An aspartate on a loop, next to a helix with both charged and small nonpolar side chains, marks the site considered here. The target is a bacterial DsrE family protein, and the binder is a nanobody. Nothing here rests on measurement: every structure and every effect is predicted.

Target sequence: MRHLSPLIALALLAPAAGAQQRSQSGPIIHSTGAVYALPSPDFETARDQEYKVAFEIGSASPSPDRLNVSLNTVARYLNMHAQAGVPTDQIHAAVVVHGTAGWEMLDDDAYRERPGVENPNSELIRELVASGAQVILCGQTAAGRGIPTDRLADGVQLSLSAMTAFLVLQEEGYRVNPW

Starting nanobody: EVQLVESGGGLVQPGGSLRLSCAASGRISSFVTIAWYRQAPGKGRELVAGILSNGFKKYADSVKGRFTISRDNAKNTLYLQMNSLRPEDTAVYYCVAARERKRLRKFSDEDAMDYWGQGTLVTVSS

Numbering is sequential along each chain and follows no antibody scheme. Each step makes substitutions in the binding loops (CDRs) of the parent, the best nanobody so far.

## Step 1: V32F/S53G

Q: Rank V32F/S53G against the parent: which is predicted to bind more strongly?

A: The parent, here the starting design, is predicted to be stronger. The variant gains an aromatic ring in CDR1 and trades a CDR2 hydroxyl for a more flexible backbone. Neither design has a reliable placement on the target, so contacts cannot explain the loss.

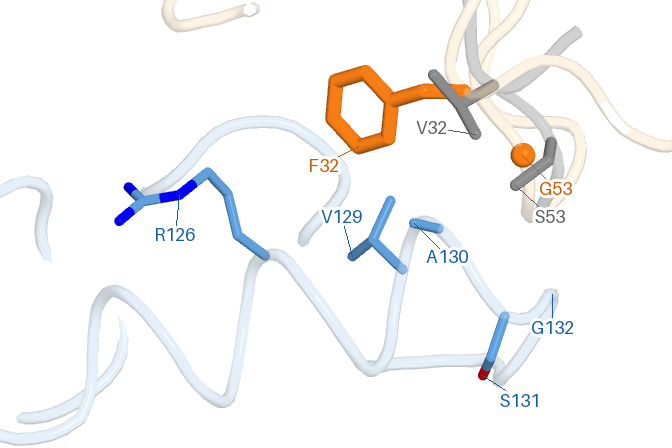
S53G and V32F are shown with target R126, V129, A130, S131 and G132, with old side chains gray, new ones orange and target residues blue. The close-ups each come from a single predicted structure, whose polar contacts are dashed; the discussion ignores those that don't recur across predictions.

## Step 2: N54D/S108Y

Q: Is N54D/S108Y expected to make a weaker binder?

A: Yes, predicted binding is weaker, and the parent stays. A neutral amide in CDR2 becomes a negative carboxylate, while a small CDR3 serine becomes a bulky tyrosine. The binding geometry is uncertain, and this pair alone cannot show which substitution matters.

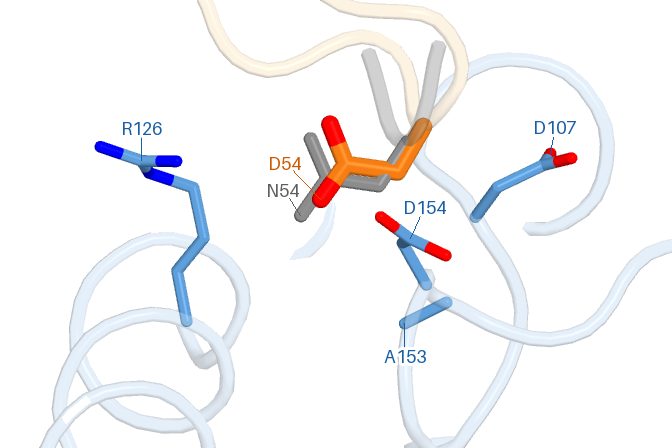
N54D is shown with target D107, R126, A153 and D154, with the parent laid onto the variant's pose.

## Step 3: S53P/F107Y

Q: What does S53P/F107Y do to predicted affinity?

A: It reduces predicted affinity, so both are dropped. Proline removes a hydroxyl and restricts the CDR2 backbone, and tyrosine adds a hydroxyl to a CDR3 ring. There are no dependable contacts to connect either change to the result.

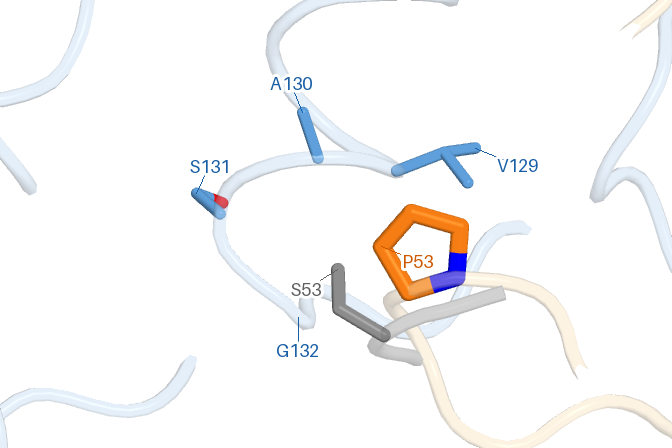
S53P is shown with target V129, A130, S131 and G132.

## Step 4: N54D

Q: Which has the stronger modelled binding, N54D alone or the parent?

A: The parent does, in the model. Aspartate is about the size of asparagine, but it is charged and its side chain cannot donate a hydrogen bond. CDR2 position 54 may therefore prefer a neutral amide, though the uncertain pose identifies no partner.

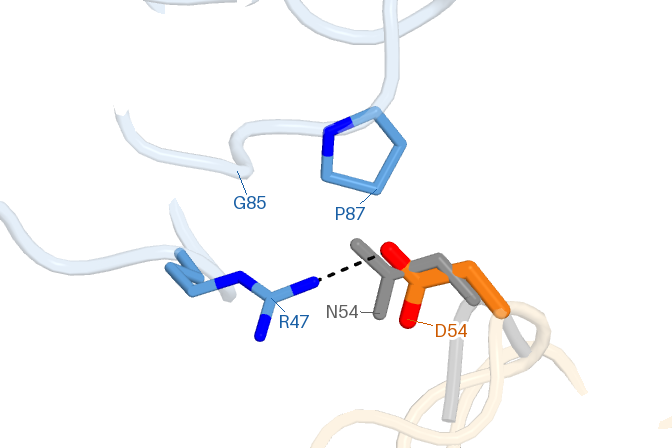
N54D is shown with target R47, G85 and P87, with the parent overlaid on the variant's pose.

## Step 5: V32I/R103L

Q: Does V32I/R103L weaken predicted binding?

A: Yes, the variant is computed to be weaker and is set aside. Isoleucine adds one carbon in CDR1, and leucine replaces a positive CDR3 side chain with a hydrophobic one. With no settled interface, the cause remains open.

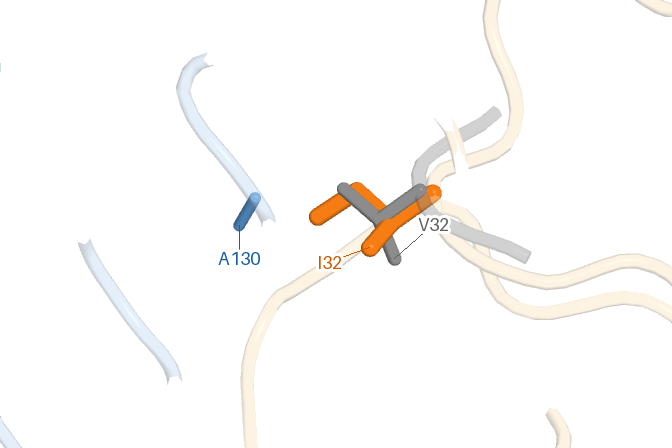
V32I is shown with target A130.

## Step 6: R105N

Q: How does R105N affect computed affinity?

A: It leaves computed affinity about the same, and the parent is kept. A long, positive CDR3 side chain gives way to a short, neutral one. This suggests that the charge at 105 is dispensable in this background, although neither design is placed with confidence.

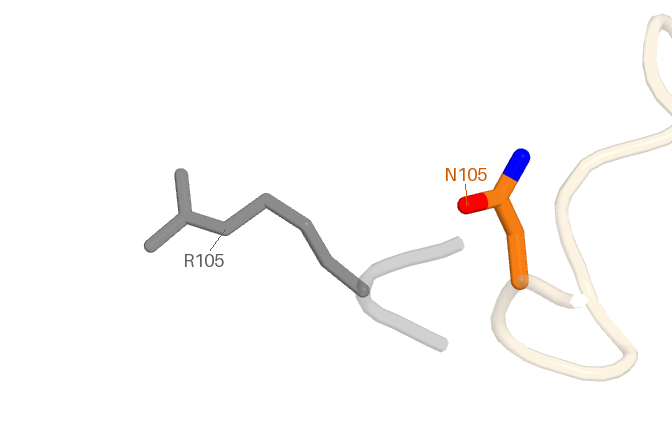
R105N is shown with the parent laid onto the variant's pose and no target residue near enough to draw.

## Step 7: F107Y

Q: Between F107Y and the parent, which is expected to bind better?

A: The parent is expected to bind better. The only difference is a hydroxyl on a CDR3 ring. Such a group can be costly to bury without a hydrogen-bond partner, but no trustworthy pose shows whether that happens here.

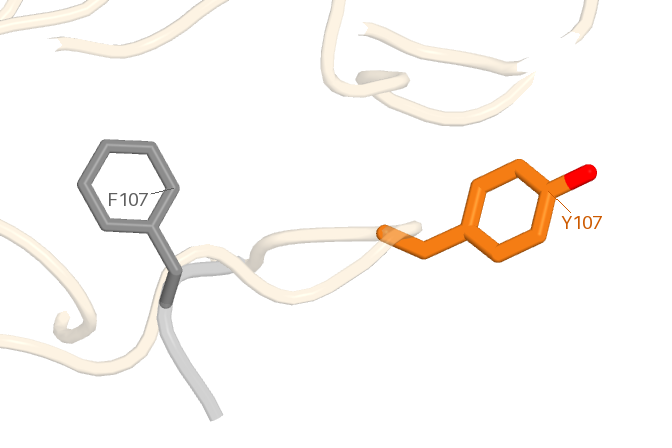
F107Y is shown with the parent overlaid on the variant's pose and no target residue within drawing range.

## Step 8: V32E/K106N

Q: Is V32E/K106N predicted to be a weaker binder?

A: Yes, the prediction is weaker, and neither is kept. An acid replaces a hydrophobic CDR1 residue, and CDR3 loses a positive charge. Both lower the nanobody's net charge, but the poses are too uncertain to tie the loss to that.

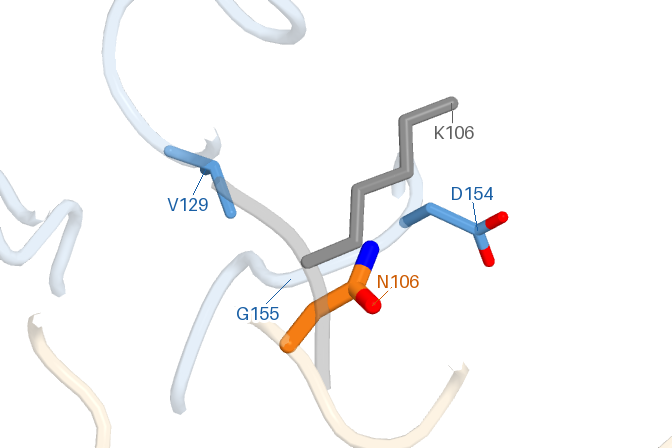
K106N is shown with target V129, D154 and G155, with the parent laid onto the variant's pose.

## Step 9: R103P

Q: What happens to modelled affinity with R103P?

A: Modelled affinity falls, so R103 stays. Proline removes a charge and constrains the CDR3 backbone. The variant in step 5 also lacks this arginine, which hints that the side chain is useful, without contact evidence from either step.

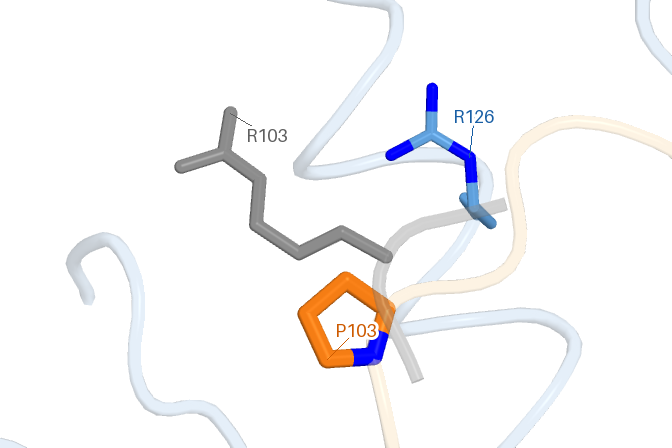
R103P is shown with target R126, with the parent overlaid on the variant's pose.

## Step 10: K58R/K106Y

Q: Rank K58R/K106Y against the parent: which has the stronger predicted binding?

A: The prediction favors the parent. CDR2 position 58 keeps its positive charge in a broader group, while CDR3 position 106 trades its charge for an aromatic ring. The structures are too doubtful to explain the result.

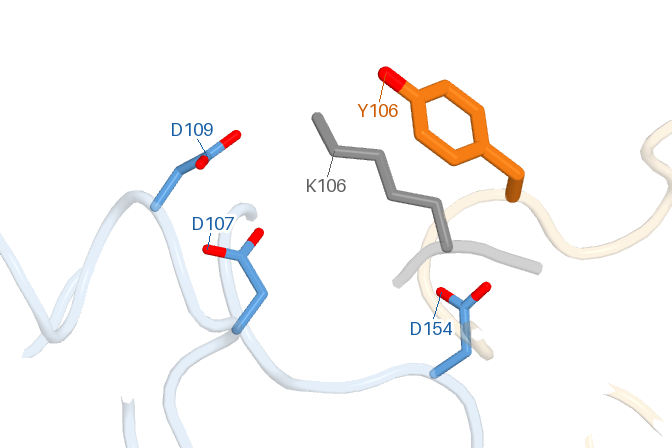
K106Y is shown with target D107, D109 and D154.

## Step 11: L52F/R101G

Q: Would L52F/R101G be expected to weaken binding?

A: Yes, weaker binding is expected, and the parent stands. A branched hydrophobic side chain in CDR2 becomes a larger ring, and CDR3 loses an arginine side chain altogether. Crowding or added flexibility could contribute, but no reliable interface supports either reading.

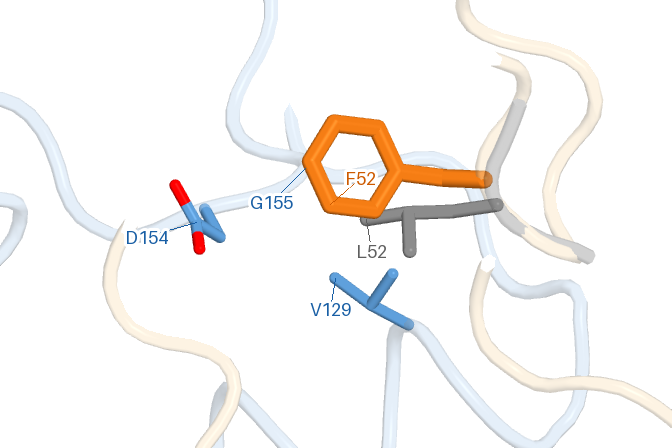
L52F is shown with target V129, D154 and G155.

## Step 12: N54K

Q: What does N54K do to computed affinity?

A: It lowers computed affinity, so N54 stays. The pose is again unresolved. Since both a negative and a positive replacement fare worse, a reasonable inference is that this CDR2 position suits a compact, neutral amide.

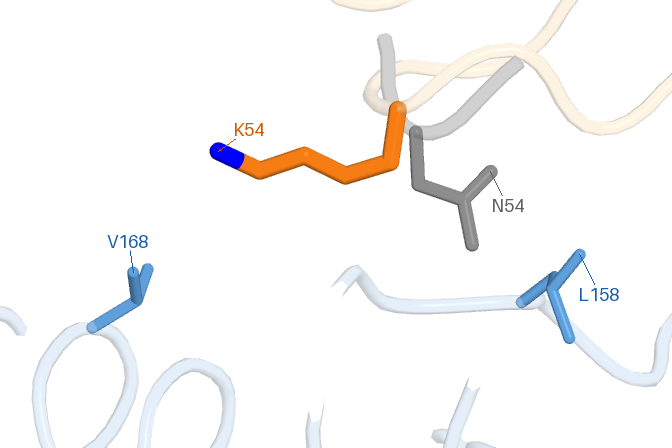
N54K is shown with target L158 and V168, with the parent laid onto the variant's pose.

## Step 13: R101Y/L104G

Q: Which is predicted to bind more strongly, R101Y/L104G or the parent?

A: The variant is predicted to be far stronger and becomes the new parent. Where the old parent has no dependable pose, this one has identifiable contacts. Y101 in CDR3 lies against E123, R126, E127 and A130 on the target helix and hydrogen-bonds to E123 and R126. Tyrosine plausibly suits this surface because its ring can cover alanine and the nonpolar stems of charged side chains while its hydroxyl serves polar partners.

G104, also in CDR3, makes no consistent contact with the target, but it may help the loop bend or remove obstructing bulk. The credit belongs to the pair.

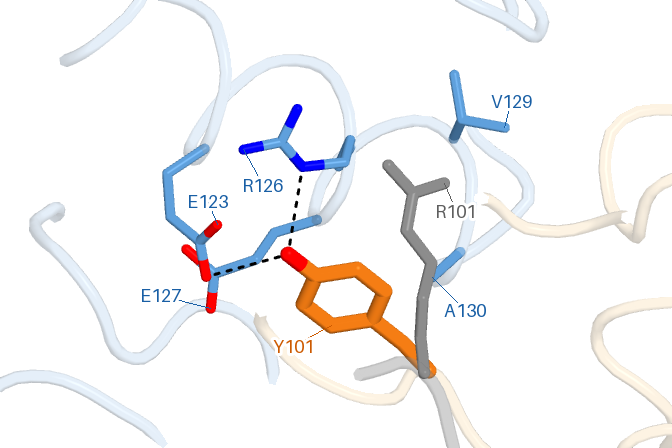
R101Y is shown with target E123, R126, E127, V129 and A130.

## Step 14: S53Y/Y101R

Q: Does S53Y/Y101R make a weaker binder in the model?

A: Yes, modelled binding is far weaker, and the parent is kept. In the parent, S53 of CDR2 hydrogen-bonds to the backbone of target V129 and A130. Y53 loses those bonds and instead rests against A130, S131 and G132. R101 forms a salt bridge with target E123, but it gives up the tyrosine's hydrogen bond to R126 and brings a like charge close to that arginine.

Elsewhere, binder V32 loses target A130 and binder L52 loses V129 and D154, while binder K106 and the F107 backbone gain contacts with D154. Bulk at 53 and repulsion at 101 are both plausible causes, and this step cannot separate them.

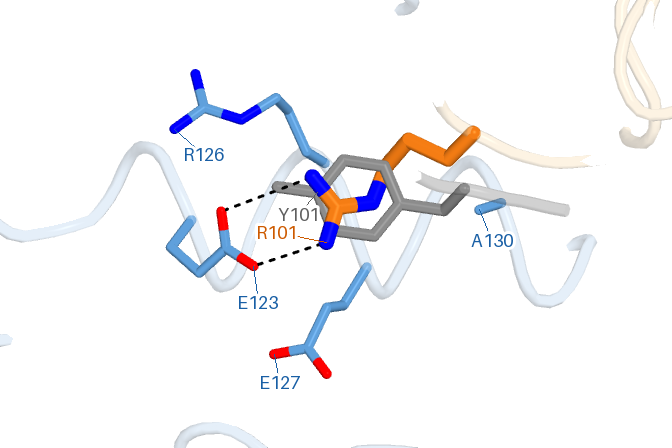
Y101R is shown with target E123, R126, E127 and A130.

## Step 15: S108F

Q: How does S108F change predicted affinity?

A: It raises predicted affinity and is carried forward. Serine at this CDR3 position has no persistent target contact, whereas phenylalanine reaches the target's loop aspartate, D154. The neighbors adjust: binder F56 now lies against D154, and binder L52 and F107 no longer do. Phenylalanine cannot form a salt bridge, so the gain probably reflects a better fit around this loop.

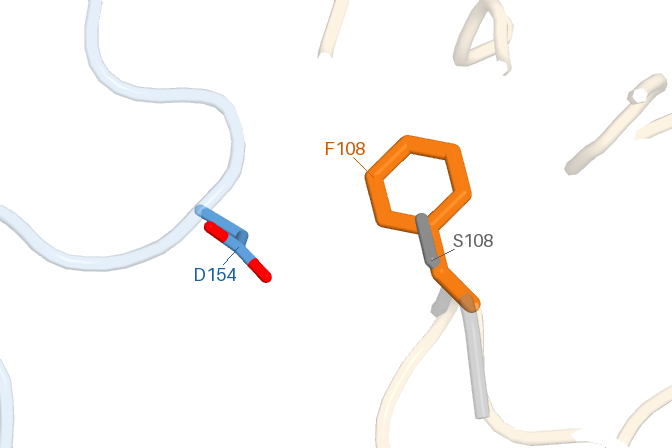
S108F is shown with target D154.

## Step 16: F107P

Q: Rank F107P against the parent: which is computed to bind more strongly?

A: Neither; the predictions look equivalent, and F107 is retained. Its ring in CDR3 covers target R126, V129 and A130, whereas proline touches R126 and D154. Binder L52 regains contact with D154, and Y101 loses its hydrogen bond to R126. The gains may offset the losses, so neither this ring nor that hydrogen bond appears essential here.

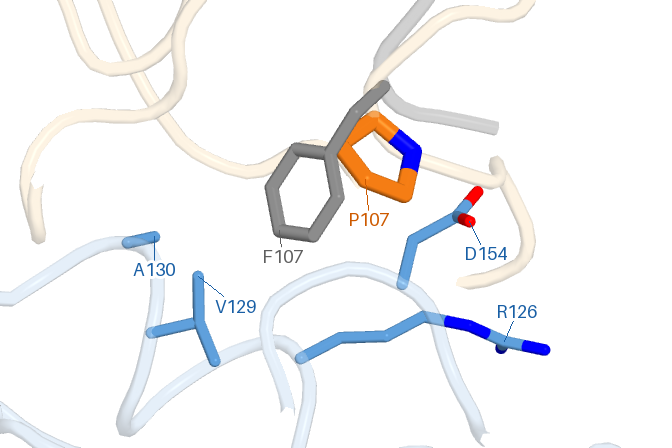
F107P is shown with target R126, V129, A130 and D154.

## Step 17: R103K/F108N

Q: Is R103K/F108N expected to bind more weakly?

A: Yes, predicted binding weakens, and both CDR3 substitutions are dropped. K103 still touches target E123 but lacks the arginine's salt bridge, perhaps because lysine is shorter and offers fewer hydrogen-bond donors. N108 does not maintain the phenylalanine's contact with target D154, which also loses its contact with binder F56 and its salt bridge with binder K58. Two acidic target residues thus lose interactions, and either loss could account for the result.

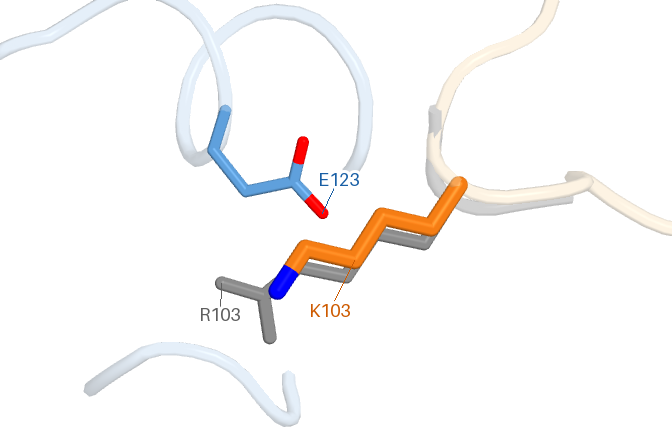
R103K is shown with target E123.

## What the predictions favor

The best design overall is R101Y/L104G/S108F. It is predicted to bind far more strongly than the start, through a confidently modelled interface.

Final sequence: EVQLVESGGGLVQPGGSLRLSCAASGRISSFVTIAWYRQAPGKGRELVAGILSNGFKKYADSVKGRFTISRDNAKNTLYLQMNSLRPEDTAVYYCVAAREYKRGRKFFDEDAMDYWGQGTLVTVSS

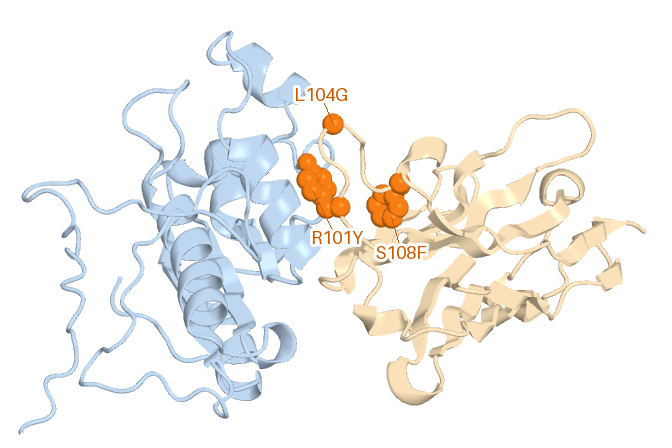
The whole final complex is shown with the target pale blue, the binder pale orange and the side chains that differ from the start as orange spheres.

Along the target helix, the predictions favor tyrosine at binder position 101, together with glycine at 104, and arginine at 103 to pair with target E123. Hydrophobic binder residues V32, L52 and F107 cover target V129 and A130.

At the target's loops and strands, they favor small, neutral hydrogen-bonding residues in CDR2. Binder S53 bonds to the backbone at the end of the helix, and N54 bonds to the backbone of target A133 and G155 and, through its own backbone, to Q134. Target D154 is met by a positive K58 and by aromatic rings at 56 and 108, with F56 extending along target G155, V156 and Q157. Of the retained substitutions, only S108F shows its benefit in isolation.

The predictions disfavor a charge at binder position 54, proline at 103 and tyrosine at 107, each tested singly in the starting design, although proline at 107 is tolerated in the final one. Paired substitutions argue more tentatively against replacing S53, enlarging V32 or L52, or putting a positive charge at 101 beside target R126.